Interviewer: What part of the target does this binder cover?

Designer: An exposed strand edge and the neighbouring patch of aromatic, aliphatic and charged side chains, on a bacterial protein containing a glycosyl hydrolase family 38 C-terminal beta sandwich domain. All structures and outcomes here are computed, not measured.

Interviewer: The target sequence is: MVPPKIFQTTRHDMGKLPEEVSFFSITPSNLVMSALKKAEDRDSYILRVYNPTDGPIRGNVHVYSEIRKAYVINLNEERQKEIAVDGGHNVHFDVGSNKIETLELIF

The starting design, a 69-residue minibinder, is: SAARRARYQRDRRFGKPLAPLMLRTFARRNGLDPKTLRPEVIQDANGRYYVAIIDKQGRILRKIYLFPQ

The two are predicted to dock like this:
Amino acid sequence: MVPPKIFQTTRHDMGKLPEEVSFFSITPSNLVMSALKKAEDRDSYILRVYNPTDGPIRGNVHVYSEIRKAYVINLNEERQKEIAVDGGHNVHFDVGSNKIETLELIF
Amino acid sequence: SAARRARYQRDRRFGKPLAPLMLRTFARRNGLDPKTLRPEVIQDANGRYYVAIIDKQGRILRKIYLFPQ
């Protein structure tokens, strides 16, 4: 017997079992999240994404909470450019072959 | 295994600082007063951490994982 996916059990107490959601989703799946941290000197979050492939990738970060602003930043957390927030929850970015892109997200 | 453990530690470490934001978003989307809710970092049966949004009756209304996996 193929074991069921036990962690996906549905169980009701007065209602439906709680839905599961992910706070971050990074696509396409060949992009690698290499770091996540809270910024040192401001109320924002920093996400580093690595492209291990031999070609450039157009990536997307989807976030459960609404994003007020997003930036590309350098290794010193200095803002390089503002990135448009698509629909309040998606940030599109380009990352070159074997490169890291560093994003700052403000909520 | 080492990669799995690192992923769990990341989820544990960063779930707590994001929990107030997660709670506010959930409350707003569902028309709930955030004062009636509390967040809690919980480890599931597979060892992964999530933020549970919990009501005054102790029911989990939403499980929010940091990443899909």

How do they meet?

Designer: In the model, the binder's third strand pairs with the backbone around target Glu19 to Phe23, while its first helix lies across target Phe23, Leu36, Tyr45 and Tyr64.

Interviewer: The first round is Leu66→Met, in the loop after that binder strand. The leucine rests on target Phe24 and Leu36, with a backbone hydrogen bond to that phenylalanine. Is this bad news for binding?

Designer: No, good news: predicted binding rises, and this becomes the running best. Methionine keeps the backbone bond but shows no steady packing, so the contacts don't explain the gain.

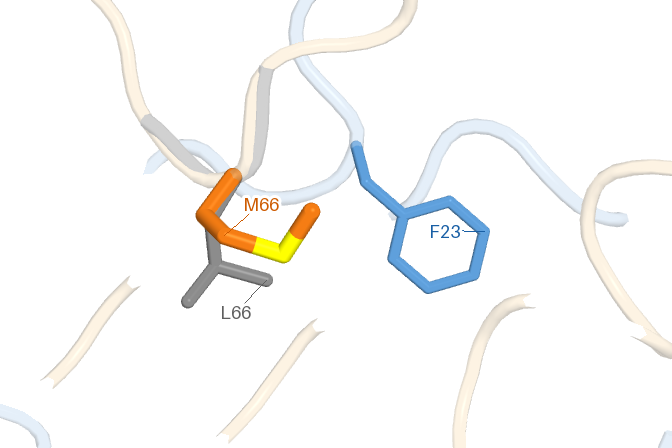
Leu66→Met near target Phe23, with the old side chain gray, the new one orange and target residues blue. Throughout, dashed lines are the polar contacts of just the one model drawn; the description keeps to bonds found in a majority of the models.

Interviewer: Binder Tyr65 lies against target Glu20 and pairs with the backbone of target Val21 and Phe23. If we introduced Tyr65→Arg, should we expect improvement?

Designer: No, expect a decline. The pose shifts, and of those contacts arginine keeps only the bond to target Phe23. The flat ring may help seat the strand in a way a flexible, charged chain can't.

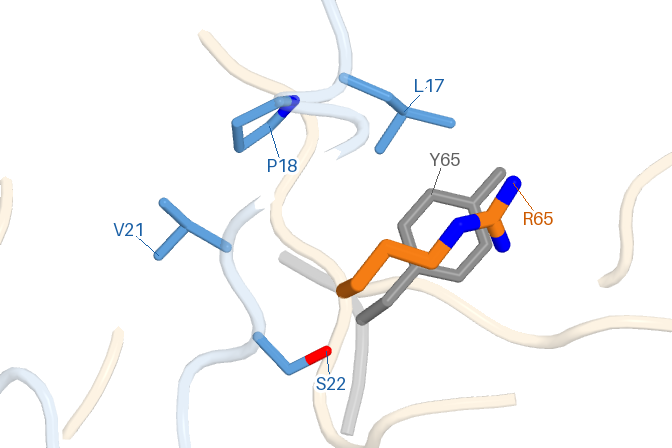
Tyr65→Arg beside target Leu17, Pro18, Val21 and Ser22.

Interviewer: Next come Phe14→Tyr, Phe26→Met, Leu61→Ile and Tyr65→Lys. On the helix, Phe14 touches target Met33, Ala35 and Leu36, and Phe26 grazes target Tyr64. On the strand, Leu61 has no steady partner and Tyr65 pairs as before. Would this variant improve on the running best?

Designer: No, it's a predicted setback. The pose moves, binder Tyr14 finds no steady contact, Ile61 remains free, and Met26 settles on target Tyr64. Binder Lys65 loses the same contacts arginine did, making it a suspect, though it isn't tested alone.

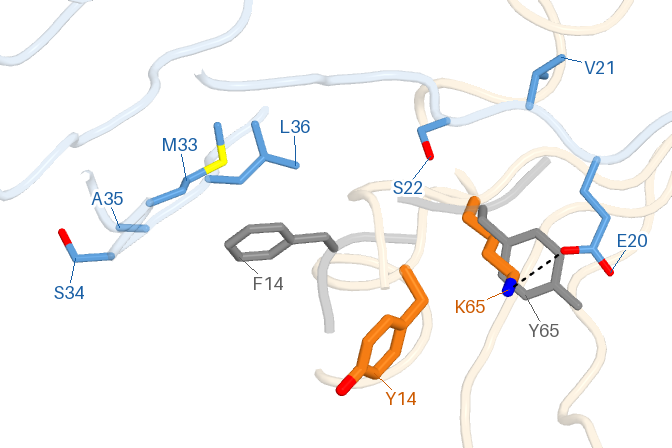
Tyr65→Lys and Phe14→Tyr, with target Glu20 to Ser22 and Met33 to Leu36.

Interviewer: Take Arg29→Val, Leu61→Met, Lys63→Arg and Phe67→Arg. Arg29 hydrogen-bonds to target Tyr64's backbone, Leu61 is free, Lys63 brushes target Glu19 to Val21, and Phe67 covers target Phe24, Ile26 and Met33. Do these make the binder less effective?

Designer: Yes, less effective in the prediction. Binder Arg63 pairs with the target strand and Met61 skims it, but Val29 loses contact and Arg67 retains only target Met33. Putting charge on that hydrophobic patch is one plausible cost.

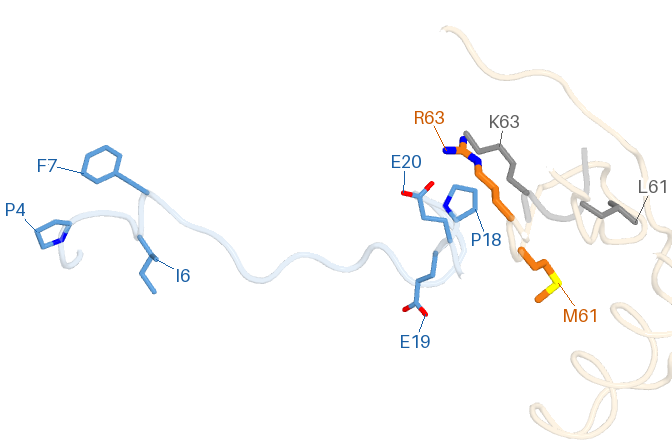
Lys63→Arg and Leu61→Met near target Pro4 and Pro18 to Glu20.

Interviewer: Pro17, in the binder's helix, makes a backbone hydrogen bond to target Tyr45. Would you expect Pro17→Arg to loosen the hold?

Designer: No, the modelled hold tightens, and this is the new running best. Arginine hydrogen-bonds to target Leu36's backbone instead. Removing proline, which lacks the amide hydrogen a helix uses, may also help.

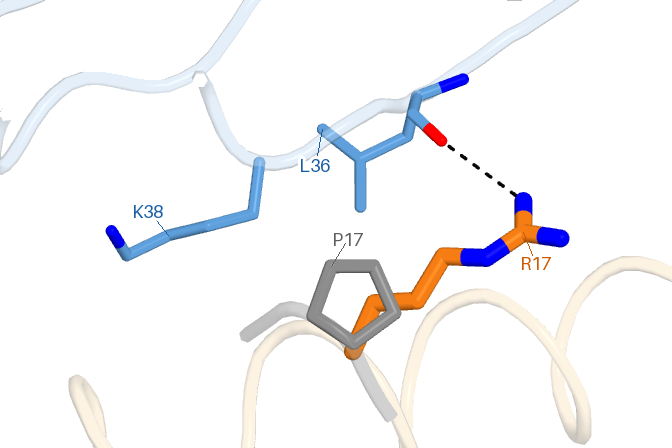
Pro17→Arg with target Leu36 and Lys38.

Interviewer: Binder Asn30, further along the helix, touches nothing steadily. Is Asn30→Thr bad news?

Designer: No, it's neutral news for predicted binding, so asparagine stays. Threonine finds no partner either, and a new hydrogen bond from binder Arg62 to target Tyr64 brings no evident benefit.

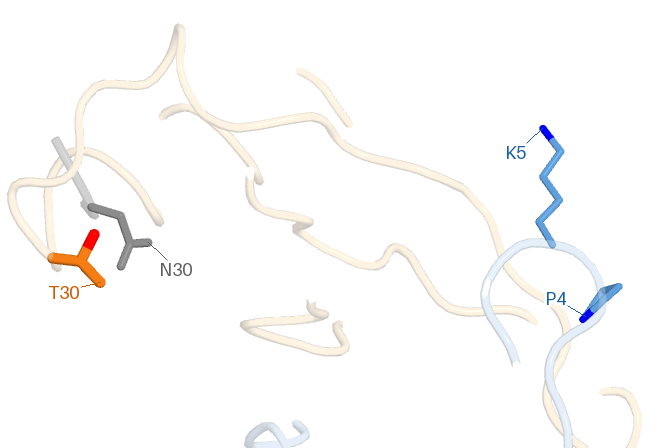
Asn30→Thr with target Pro4 and Lys5.

Interviewer: Consider Ala2→Pro, Phe14→Ile, Ala45→Ser and Met66→Pro. Neither alanine contacts the target, Phe14 sits on target Met33, Ala35 and Leu36, and Met66 bonds to target Phe24's backbone. Should we expect improvement?

Designer: No, a decline is expected. Binder Pro2 and Ser45 stay unengaged, Pro66 keeps the backbone bond, and Ile14 reaches only target Leu36. Binder Arg17 loses its hydrogen bond, and binder Arg24 a salt bridge to target Asp43. The blame can't be assigned to one substitution.

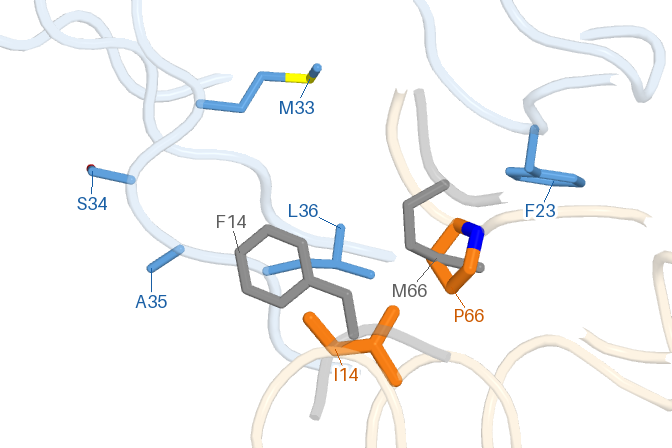
Phe14→Ile and Met66→Pro, with target Phe23 and Met33 to Leu36.

Interviewer: Binder Leu18 nestles from the helix against target Phe23, Phe24, Leu36 and Tyr45. Would swapping in Leu18→Met be an advance?

Designer: No, it's computed as a lateral change, and leucine stays. Methionine meets target Phe23, Tyr45 and Phe107 while nearby contacts reshuffle. Another long hydrophobic chain apparently fills this aromatic site about as well.

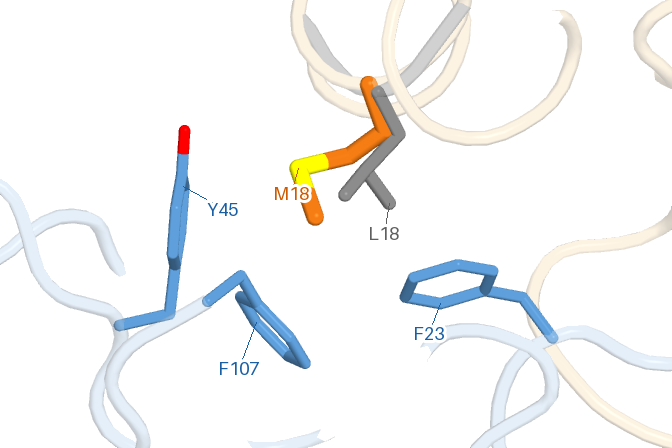
Leu18→Met among target Phe23, Tyr45 and Phe107.

Interviewer: Now Phe14→Ile, Thr25→Ile, Leu61→Val and Lys63→Met. Phe14 sits as before, and Thr25 touches target Tyr64 and hydrogen-bonds to target Ser65. Leu61 grazes target Pro18 and Glu19, and Lys63 pairs with the target strand. Is the result less effective?

Designer: Yes, far less effective by prediction. Binder Val61 and Met63 preserve the old contacts, but Ile14 holds only target Leu36 and the pose shifts. Binder Ile25 adds packing on target Phe23 yet has no hydroxyl for the serine, which may contribute.

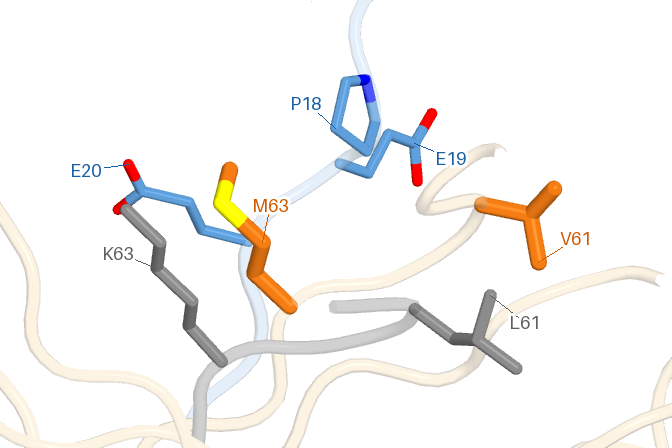
Lys63→Met and Leu61→Val beside target Pro18, Glu19 and Glu20.

Interviewer: Arg29, on the binder's helix, leans on target Tyr64 and bonds to its backbone. Would Arg29→Met loosen the hold?

Designer: No, the predicted hold is about the same, and arginine stays. Methionine keeps the packing without the hydrogen bond, suggesting that bond contributes little.

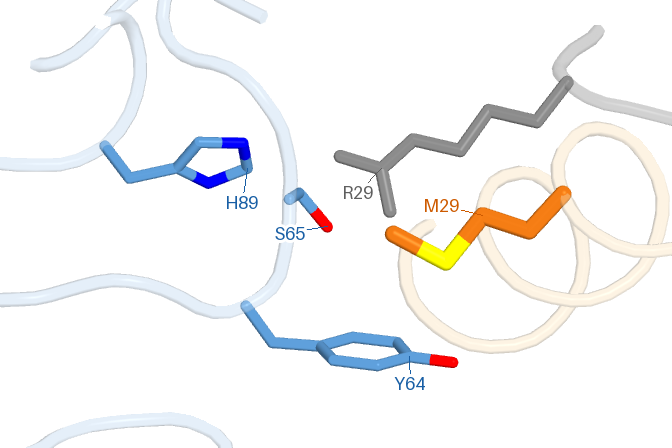
Arg29→Met near target Tyr64, Ser65 and His89.

Interviewer: And is Arg29→Gln, replacing that same arginine at target Tyr64, bad news?

Designer: No, neutral news in the model, so the running best stands. Glutamine both touches and hydrogen-bonds to the tyrosine. Positive charge seems dispensable here.

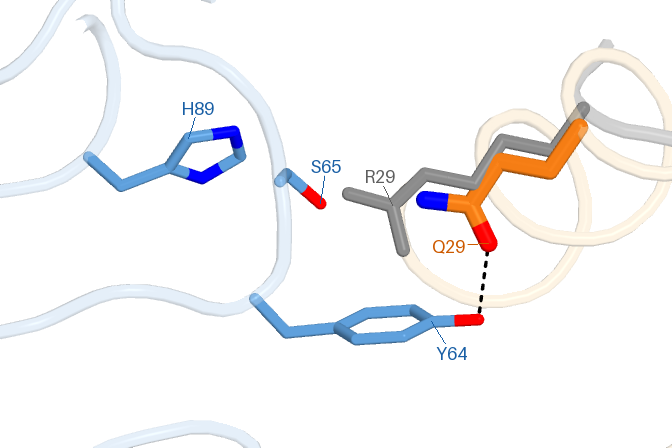
Arg29→Gln near target Tyr64, Ser65 and His89.

Interviewer: Back to binder Leu18, on target Phe23, Phe24, Leu36 and Tyr45. Should we expect Leu18→Val to improve the binder?

Designer: No, expect a decline. Valine reaches only target Phe23. Since methionine is tolerated, the site probably needs length as well as hydrophobicity.

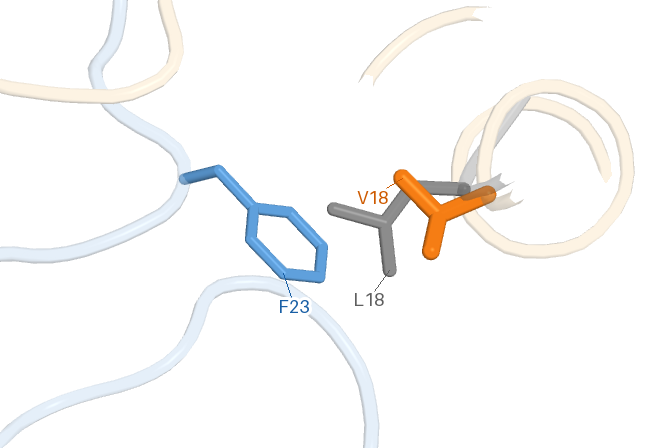
Leu18→Val with target Phe23.

Interviewer: Next are Arg10→Tyr, Phe14→Thr, Phe26→Gln and Arg29→Asp, all in the helix. Arg10 skims target Val32 and Met33, Phe14 covers target Met33, Ala35 and Leu36, and Phe26 and Arg29 meet target Tyr64. Would that beat the running best?

Designer: No, it's a large predicted setback. Binder Tyr10 hydrogen-bonds to target Ala35's backbone and Gln26 to target Tyr64, but Thr14 and Asp29 lose contact. The added polar bonds perhaps can't repay the lost packing.

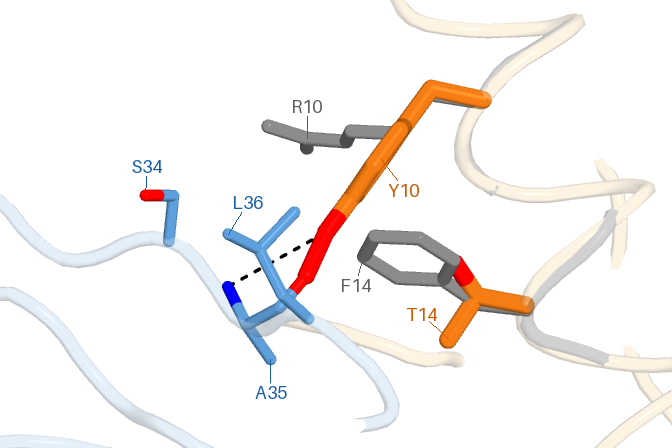
Arg10→Tyr and Phe14→Thr near target Ser34, Ala35 and Leu36.

Interviewer: What about Phe14→Ile, Lys16→Leu, Arg17→Asp and Arg29→Glu? Phe14 has those same partners, Lys16 has none, and Arg17 and Arg29 bond to the backbone at target Leu36 and Tyr64, respectively. Do these leave the binder less effective?

Designer: No, it's predicted to be more effective, and they all carry forward. In a shifted pose, binder Ile14 meets target Leu36, Lys37 and Tyr45, while binder Asp17 lies against target Lys38 and hydrogen-bonds to target Tyr45. Binder Leu16 is free and Glu29 makes only glancing contact. An acid may suit the nearby lysines, but no substitution is isolated, and Ile14 also appears in variants that fare worse.

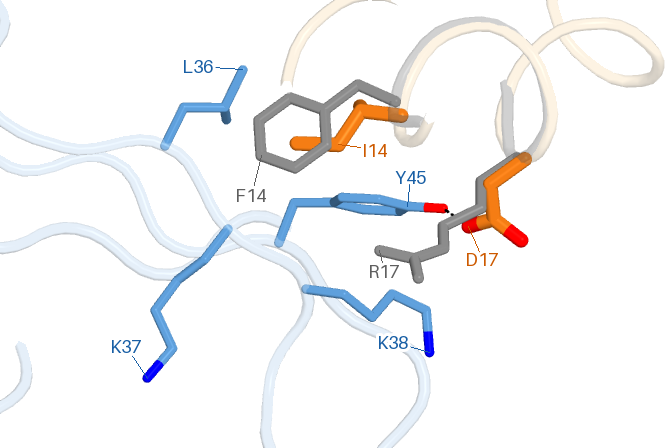
Phe14→Ile and Arg17→Asp with target Leu36, Lys37, Lys38 and Tyr45.

Interviewer: Binder Met66 now nestles against target Phe23, Phe24 and Leu36, keeping its backbone bond. Would Met66→Lys loosen the hold?

Designer: Yes, the modelled hold loosens. Lysine keeps the bond and target Leu36 but stops packing on the phenylalanines, and binder Asp17 loses its hydrogen bond. A charged tip probably suits these rings poorly.

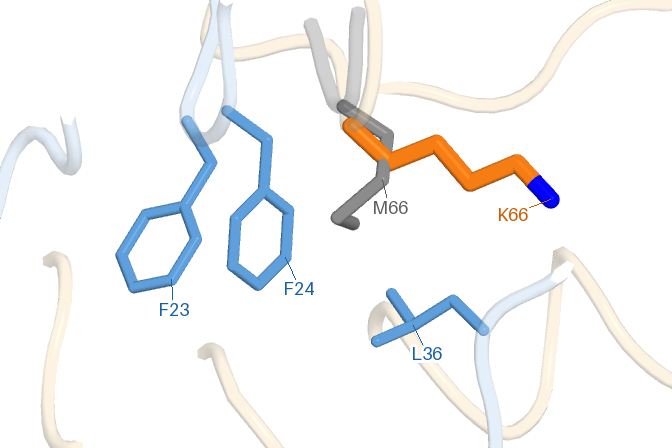
Met66→Lys with target Phe23, Phe24 and Leu36.

Interviewer: Binder Asp17 touches target Lys38 and hydrogen-bonds to target Tyr45. Is Asp17→Leu bad news?

Designer: Yes, predicted binding suffers. Leucine packs against target Leu36, Lys37 and Tyr45, but the hydrogen bond goes, the pose shifts, and binder Ile14 leaves target Lys37 and Tyr45. With arginine also beating proline, this position seems to reward a side chain that can hydrogen-bond.

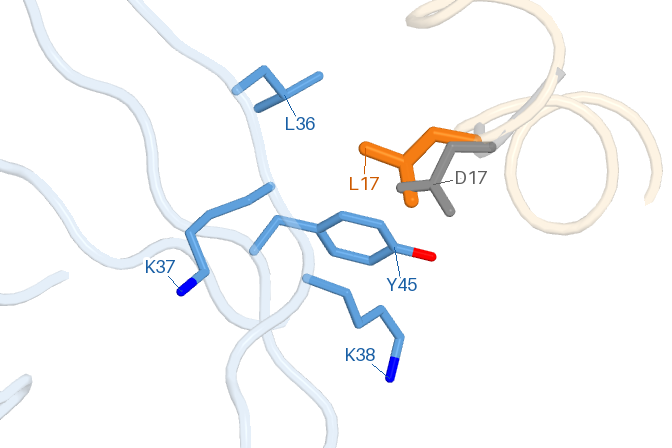
Asp17→Leu with target Leu36, Lys37, Lys38 and Tyr45.

Interviewer: Which design is best overall?

Designer: The one carrying Phe14→Ile, Lys16→Leu, Pro17→Asp, Arg29→Glu and Leu66→Met. It is predicted to bind far better than the start, with a confidently modelled interface.

Its sequence is: SAARRARYQRDRRIGLDLAPLMLRTFARENGLDPKTLRPEVIQDANGRYYVAIIDKQGRILRKIYMFPQ

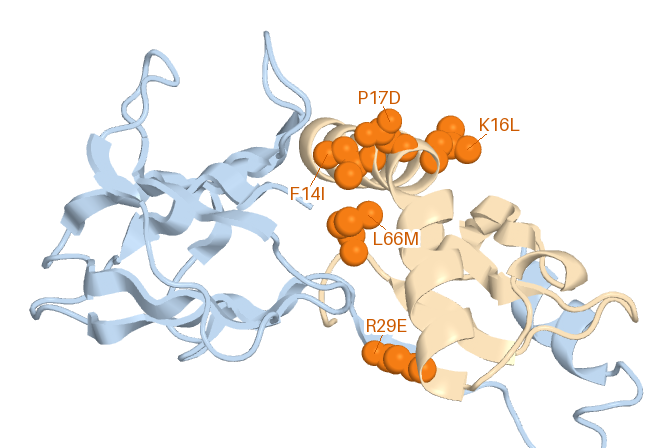
The final complex, target pale blue and binder pale orange, with side chains that differ from the start as orange spheres.

Interviewer: So what does this target want from a binder?

Designer: The predictions favor a strand paired along target Glu19 to Phe24, with tyrosine at binder position 65 and methionine at 66. On the helix, they favor a long hydrophobic side chain at 18 against target Phe23 and Tyr45, and a hydrogen-bonding one at 17, with aspartate in the best design.

Evidence from combined substitutions is less certain, but points to hydrophobic packing at binder 14 and 67 and a hydroxyl at 25 for target Ser65. Binder positions 29 and 30 look more forgiving. The predictions argue against positive charge at 65 or 66, shortening 18 to valine, and trading the aspartate at 17 for leucine.